Target, an endoribonuclease L-PSP family protein from Dikarya: MPSFKSIVPPGPSEEWSIAYHYAQAIDLGNGFVKISGQGGWDEKGEIASDPQKEVELTIKNVDDVFKAAGLRGWEDVYYVRSYHLDIDATLPFVGEALKKRIPGHRPGCTATGVTRLALPTMKLEIEVDAKKHTE

Starting antibody Fv, with heavy (HC) and light (LC) chains each numbered sequentially: VH: QVQLVQSGAEVKKPGASVKVSCKAFGYTFKYHRIHWVRQAPGQGLEWVGWIRGYFGYTNYAQKFQGRVTMTRDTSISTAYMELSRLRSDDTAVYYCARLQLFYMYWDIWGQGTMVTVSS VL: DIQMTQSPSSVSASVGDRVTIACRASESVGNVLNWYQQRPGKAPQLLIYAASKLHSGVPSRFSGSGSGTDFTLTINSLQPEDFATYYCQQARSKTITFGGGTKLEIK

The predicted pose of the binder on its target:
Amino acid sequence: MPSFKSIVPPGPSEEWSIAYHYAQAIDLGNGFVKISGQGGWDEKGEIASDPQKEVELTIKNVDDVFKAAGLRGWEDVYYVRSYHLDIDATLPFVGEALKKRIPGHRPGCTATGVTRLALPTMKLEIEVDAKKHTE
Amino acid sequence: QVQLVQSGAEVKKPGASVKVSCKAFGYTFKYHRIHWVRQAPGQGLEWVGWIRGYFGYTNYAQKFQGRVTMTRDTSISTAYMELSRLRSDDTAVYYCARLQLFYMYWDIWGQGTMVTVSS
Amino acid sequence: DIQMTQSPSSVSASVGDRVTIACRASESVGNVLNWYQQRPGKAPQLLIYAASKLHSGVPSRFSGSGSGTDFTLTINSLQPEDFATYYCQQARSKTITFGGGTKLEIK
């Protein structure tokens, strides 16, 4: 019997979690946390128009889910999946952001180009898998 | 059937306020944004702003900042737009429309509410 | 704000004609571009979304094309019910903007 804990932090994505029946993160109960894909939305749920700003907001929105899930931050992430409308335009910004956040830690990574993301204004979505530290 | 039904026509004097309602039927109101658009006689469409049903977050066009207030009452599936300090150039038909978030289009529109501002 | 320029502002045509309406954005909107039809005295109705996809129930004589900044609505073989005003709309940015409209009148 799975003992999953759904995590729906307050903020613009809370409404979407309720409306579209999903959690922002799942705590598996064994120290593993899977974080639903995050996009570059602001506090009102609007996607940034500038690609670099969109990447920065995506990274921040993942940070917000880390806090709600009891994770320390990006250092707890072991796998990153990024999905790009135009991979050449946004993947370098993702790489720069991760290098700044976790210079001593290299998670697994998959980067994929897609024809469309869930919200038509999105150019980037990032999902992560994390493991809580036991120390 | 999915529809939006707006309140009736209003006649106002300059300086007054107007509050237009938009009642939703046939879908779960609180999970969708309602946009407001106006159309002056013989003119095109002009976006006024939106309200999110669940938490009531709003976004207004810069032109209307400080004069427009959008609210909602989820218990009766109704959105409201109030425009204050009315001027004659606010005379227009005011429409509400539902945003389809995953397509970014407005698939359902209210019938429109004529607001006439005259001295 | 992204300015949407629609041309022509009006066109006279006959039943059976082919009509093309252009819409230009001041900066890229990708494919987040919609077309609405508005008949006199009625609310607008969605025709085309994502630049080229027909909304449910819209006749196949309507088509949309373009991406980025330049978009076209085409109506093949006009019918009497097609005489209306047409608006393009970008929904890419935080501020929603419409083209000025194109009134399609019977010749």

All structures and binding outcomes described here were predicted in silico rather than measured.

## Round 1

HC R52S with HC F55K was a large predicted gain for binding over the starting design. HC S52 kept a hydrogen bond to target E15 but gave up the arginine's salt bridge and other contacts. HC K55 replaced packing against target E14 with a salt bridge, and engaged E15 through packing and a backbone hydrogen bond. Lysine plausibly suited this acidic helix, although the round did not separate the two changes. The variant became the template.

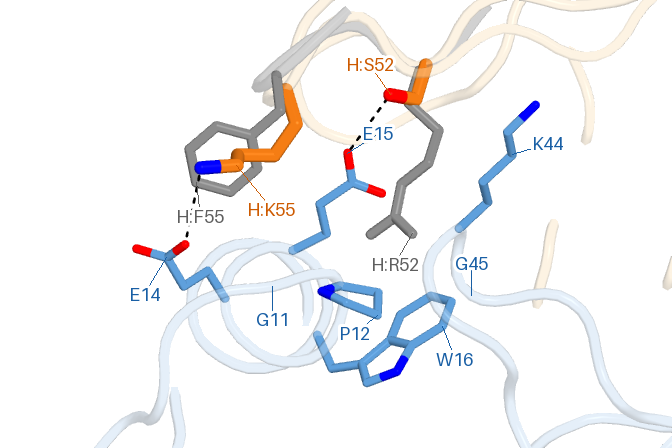
HC R52S and HC F55K near target E14, E15 and W16, with old side chains gray, new ones orange and target residues blue. Throughout, dashed lines are the polar contacts of just the one model drawn; only those that persist from model to model count as bonds in the text.

## Round 2

The predicted affinity conferred by HC F102K trailed far behind the template's. The phenylalanine had rested against target Y20 and L119, with a backbone hydrogen bond to R116. The lysine could not be placed reliably, so a mismatch between its charge and this partly hydrophobic surface remained an inference.

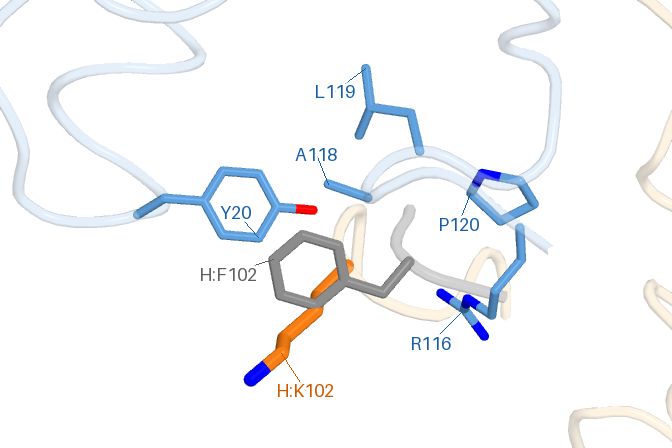
HC F102K near target Y20, R116 and L119.

## Round 3

Checked in silico, HC Y103G with LC A91G looked like a downgrade, and the template stood. Before and after, HC position 103 only grazed target R116 and P120, and LC position 91 only grazed T121. Contacts did not explain the loss, though glycine may have loosened the loops.

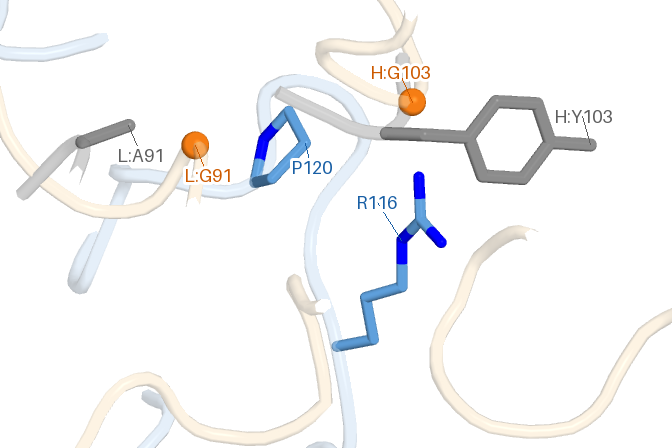
HC Y103G and LC A91G with target R116 and P120.

## Round 4

Here LC R92Q raised predicted binding and entered the template. Both residues lay against target T121 and hydrogen-bonded to its backbone, but arginine also put a positive charge near target K123. Neutral glutamine probably relieved that repulsion while preserving the useful contacts.

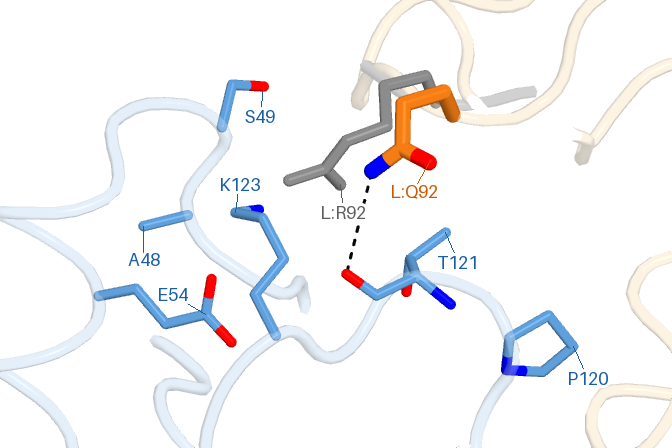
LC R92Q near target P120, T121 and K123.

## Round 5

Relative to the template, HC F102N made the modelled interaction much weaker. The backbone hydrogen bond to target R116 survived, and asparagine added contact with Y20, so local contacts did not account for the drop. Elsewhere, HC K55 and Y57 lost packing against target E15. Together with HC F102K, the result suggested a need for a large hydrophobic side chain.

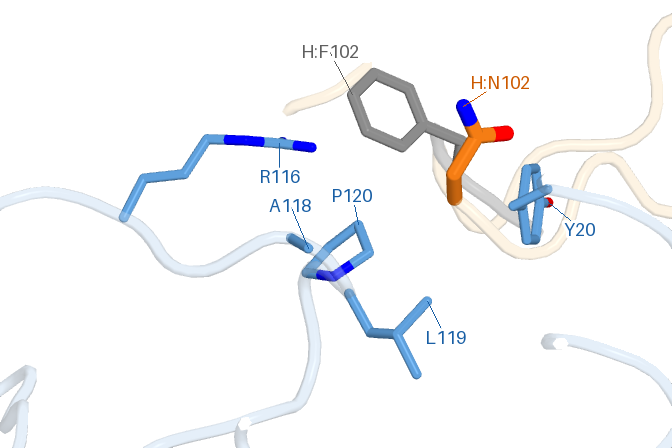
HC F102N beside target Y20, R116 and L119.

## Round 6

Predicted affinity following HC Y31N turned out lower than the template's. The tyrosine had covered target I18 and A19, whereas asparagine reached only A19. The smaller, polar side chain apparently left part of this hydrophobic helix surface uncovered.

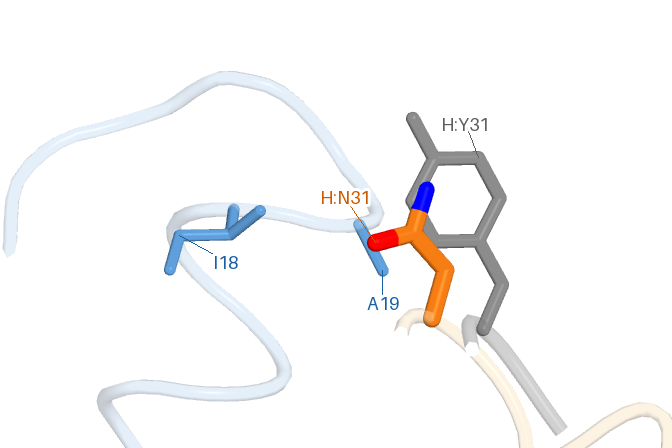
HC Y31N beside target I18 and A19.

## Round 7

HC K30I was a predicted gain for binding and was carried forward. Lysine had scarcely reached target I18, while isoleucine settled against it. A nonpolar side chain was probably a better neighbour for this hydrophobic residue than a charged one.

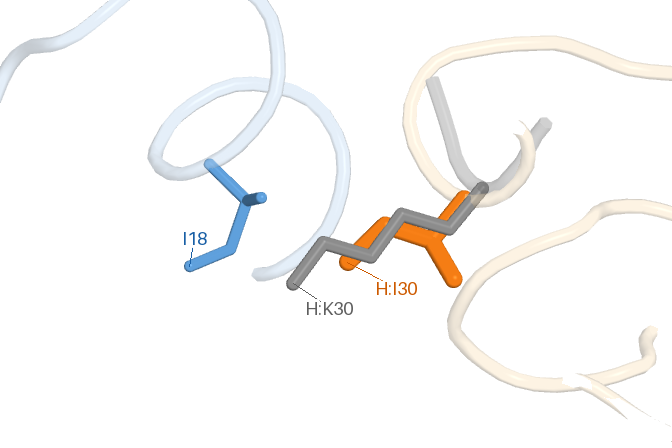
HC K30I beside target I18.

## Round 8

The computed affinity conferred by HC Y31D with HC K55A fell far short of the template's. HC D31 retained target A19 but lost I18. HC A55 made no stable contact, forfeiting the salt bridge to target E14 and the interactions with E15. Both changes also made the binder more negative beside an acidic helix, and either could have driven the loss.

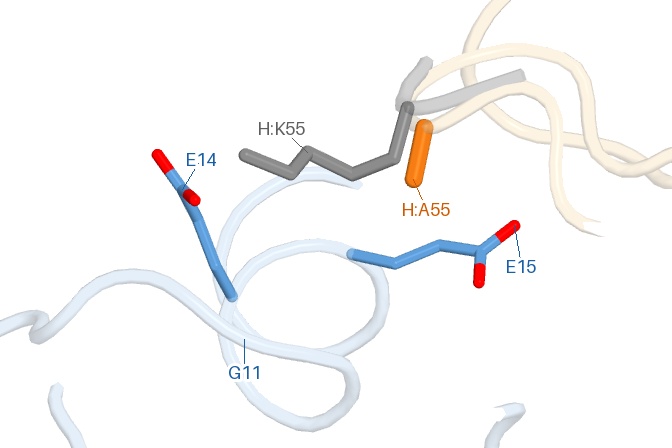
HC K55A near target G11, E14 and E15.

## Round 9

Evaluated in silico, HC Y31S looked like a large downgrade from the template. Like asparagine and aspartate, serine kept contact with target A19 but not I18. This shared pattern suggested that the tyrosine ring provided reach and hydrophobic surface that small polar residues could not.

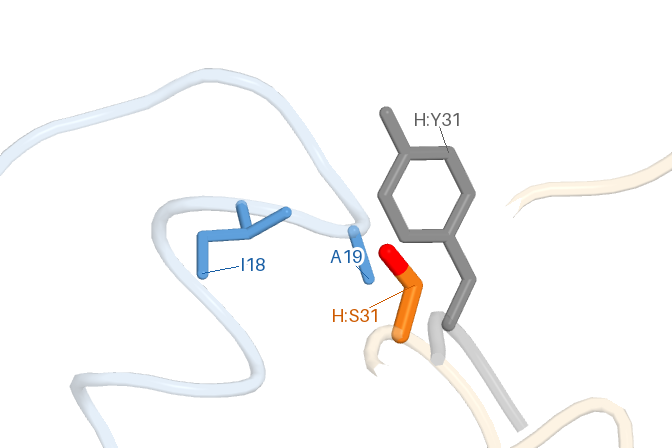
HC Y31S beside target I18 and A19.

## Round 10

Here HC S52Y with HC L101R sharply lowered predicted binding. HC Y52 traded a hydrogen bond to target E15 for packing. HC R101 stayed against target W16 and L119, adding a salt bridge to E15 and a hydrogen bond to the G45 backbone. However, HC R33 and W50 lost their hydrogen bonds to target G45 and E46, respectively. Crowding, or charge in a hydrophobic site, may have outweighed the new contacts.

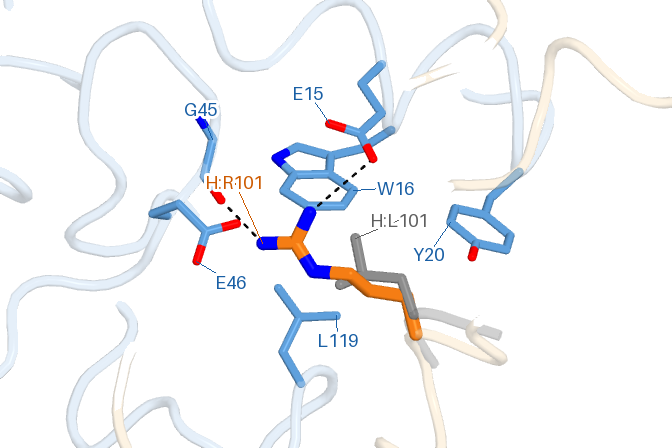
HC L101R among target E15, W16, G45 and L119.

## Round 11

Relative to the template, HC Y54R with LC A91S made the predicted interaction far weaker. HC Y54 had lain across target E14, E15 and I18. Arginine formed a salt bridge with E14 but lost I18, and HC S52 lost its hydrogen bond to E15. LC position 91 remained at the margin of target T121. Lost aromatic packing was a plausible cause, but neither change was tested alone.

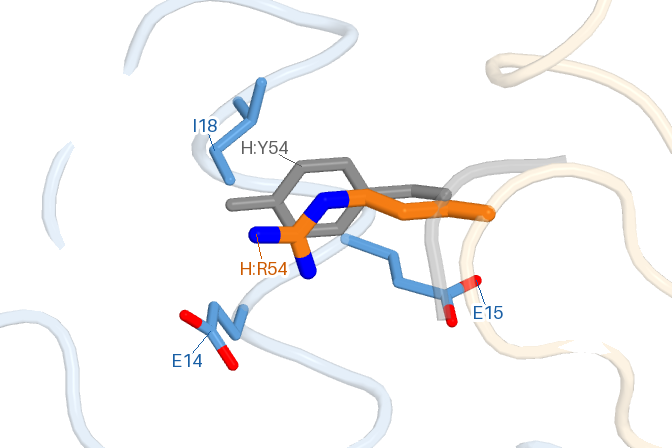
HC Y54R near target E14, E15 and I18.

## Round 12

Computed affinity following HC I30L with HC Y103F was essentially unchanged, and the template was retained. Leucine only brushed target I18, where isoleucine had packed, and either ring at HC position 103 made marginal contact with target P120. Unless the changes offset each other, nonpolar character at HC position 30 may have mattered more than close packing.

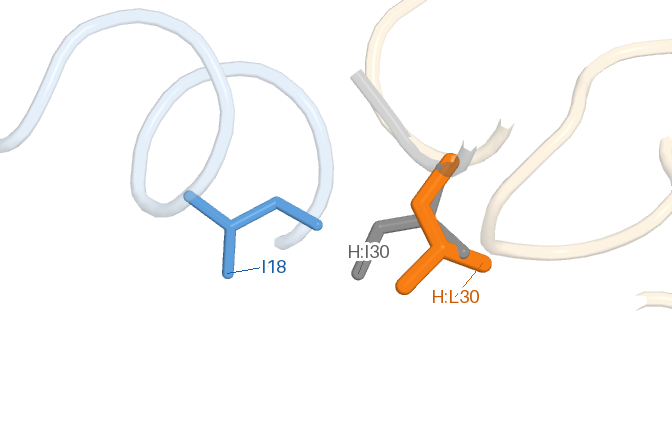
HC I30L beside target I18.

## Round 13

HC L101P was a large predicted loss for binding. Leucine had nestled against target W16 and L119, whereas proline contacted Y20 instead. Losing that hydrophobic fit probably contributed, and proline's constrained backbone may also have distorted CDR-H3.

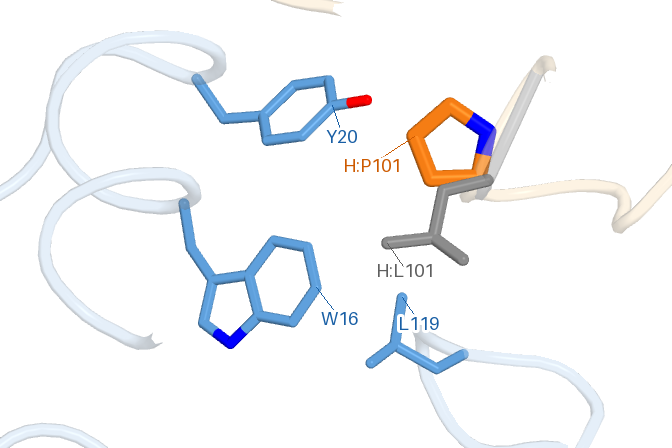
HC L101P among target W16, Y20 and L119.

## Round 14

The predicted affinity conferred by LC Q92W roughly equalled the template's, so glutamine stayed. Tryptophan kept the contact with target T121 and extended to K123 without evident benefit. This fitted the view that avoiding positive charge mattered more here than side-chain size.

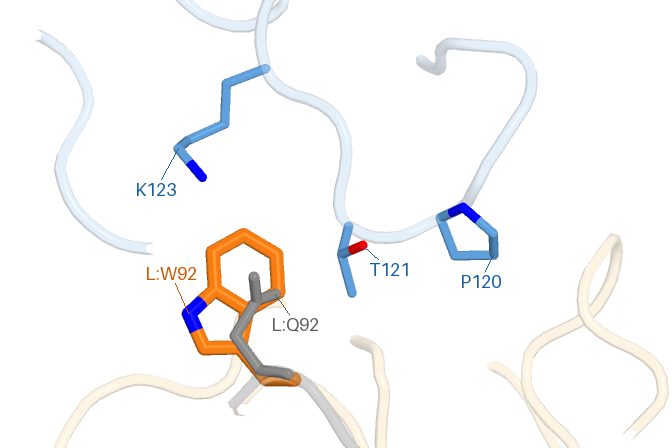
LC Q92W near target P120, T121 and K123.

## Round 15

Checked computationally, HC W50N looked like a downgrade. Tryptophan had both packed against and hydrogen-bonded to target E46, which asparagine hardly reached. HC N59 gained a hydrogen bond to E46, but this apparently did not replace the large indole ring.

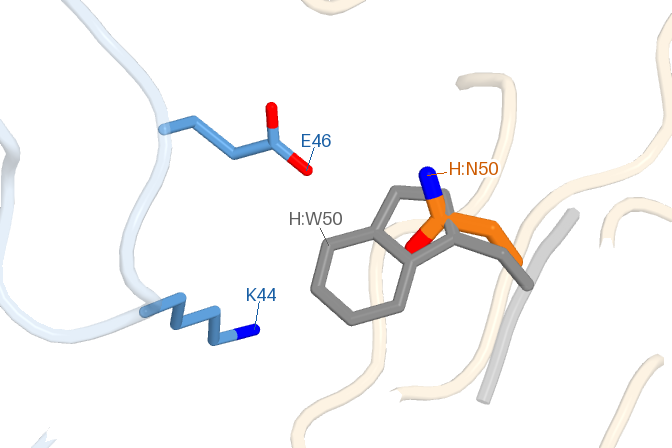
HC W50N near target K44 and E46.

## Round 16

Here HC K55N greatly lowered expected binding. The salt bridge to target E14 disappeared, contact with E15 became marginal, and HC Y57 lost its packing against target P12 and E15. This single change supported the inference from the phenylalanine and alanine variants that the position favored a long, positively charged side chain.

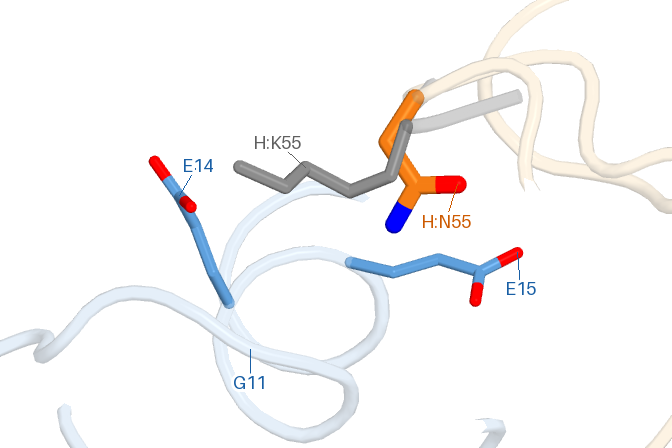
HC K55N near target G11, E14 and E15.

## Round 17

Relative to the template, HC R33K made the modelled interaction weaker. Arginine had formed a salt bridge with target E46 and a hydrogen bond to the G45 backbone, while lysine only skimmed E46. Charge alone seemed insufficient without arginine's reach and broad hydrogen-bonding group.

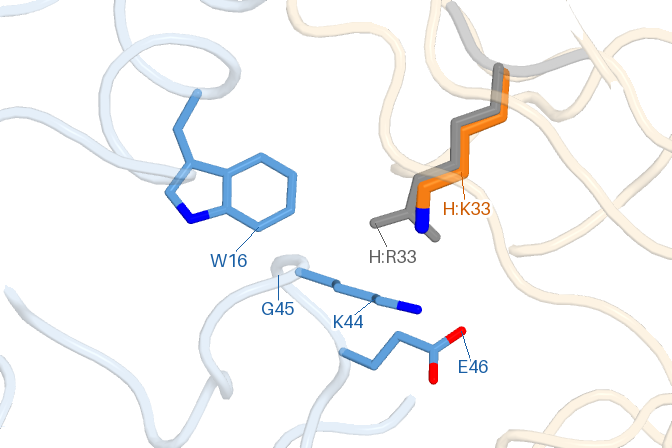
HC R33K near target G45 and E46.

## Final design and interface preferences

The best design was the template from round 7, carrying HC K30I, HC R52S, HC F55K and LC R92Q. It was predicted to bind far better than the start, with a confidently modelled interface.

Final sequence: VH: QVQLVQSGAEVKKPGASVKVSCKAFGYTFIYHRIHWVRQAPGQGLEWVGWISGYKGYTNYAQKFQGRVTMTRDTSISTAYMELSRLRSDDTAVYYCARLQLFYMYWDIWGQGTMVTVSS VL: DIQMTQSPSSVSASVGDRVTIACRASESVGNVLNWYQQRPGKAPQLLIYAASKLHSGVPSRFSGSGSGTDFTLTINSLQPEDFATYYCQQAQSKTITFGGGTKLEIK

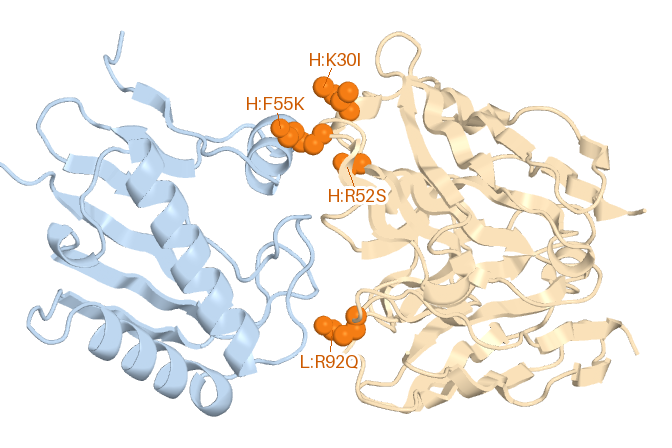
The final complex, with the target pale blue, the binder pale orange and side chains that differ from the start as orange spheres.

Along the target's helix, the predictions favored lysine at HC 55 facing E14 and E15, tyrosines at HC 31 and 54 covering I18, and an aliphatic residue at HC 30. Serine at HC 52 supplied a hydrogen bond to target E15, although its contribution was never isolated. In CDR-H3, they favored hydrophobic residues, with HC L101 against target W16 and L119 and HC F102 near Y20 and R116.

At the target's loops, the predictions favored HC R33 and W50 around E46, and a neutral residue at LC 92 beside T121 and K123. HC Y57, T58 and M104 and LC V32 and K94 also made contacts but were not varied.

The changes to avoid were small polar residues at HC 31, 50 or 55, lysine at HC 33, proline at HC 101, polar or charged residues at HC 102, and positive charge near target K123. Variants that gained a salt bridge while giving up established packing and hydrogen bonds were also predicted to bind more weakly.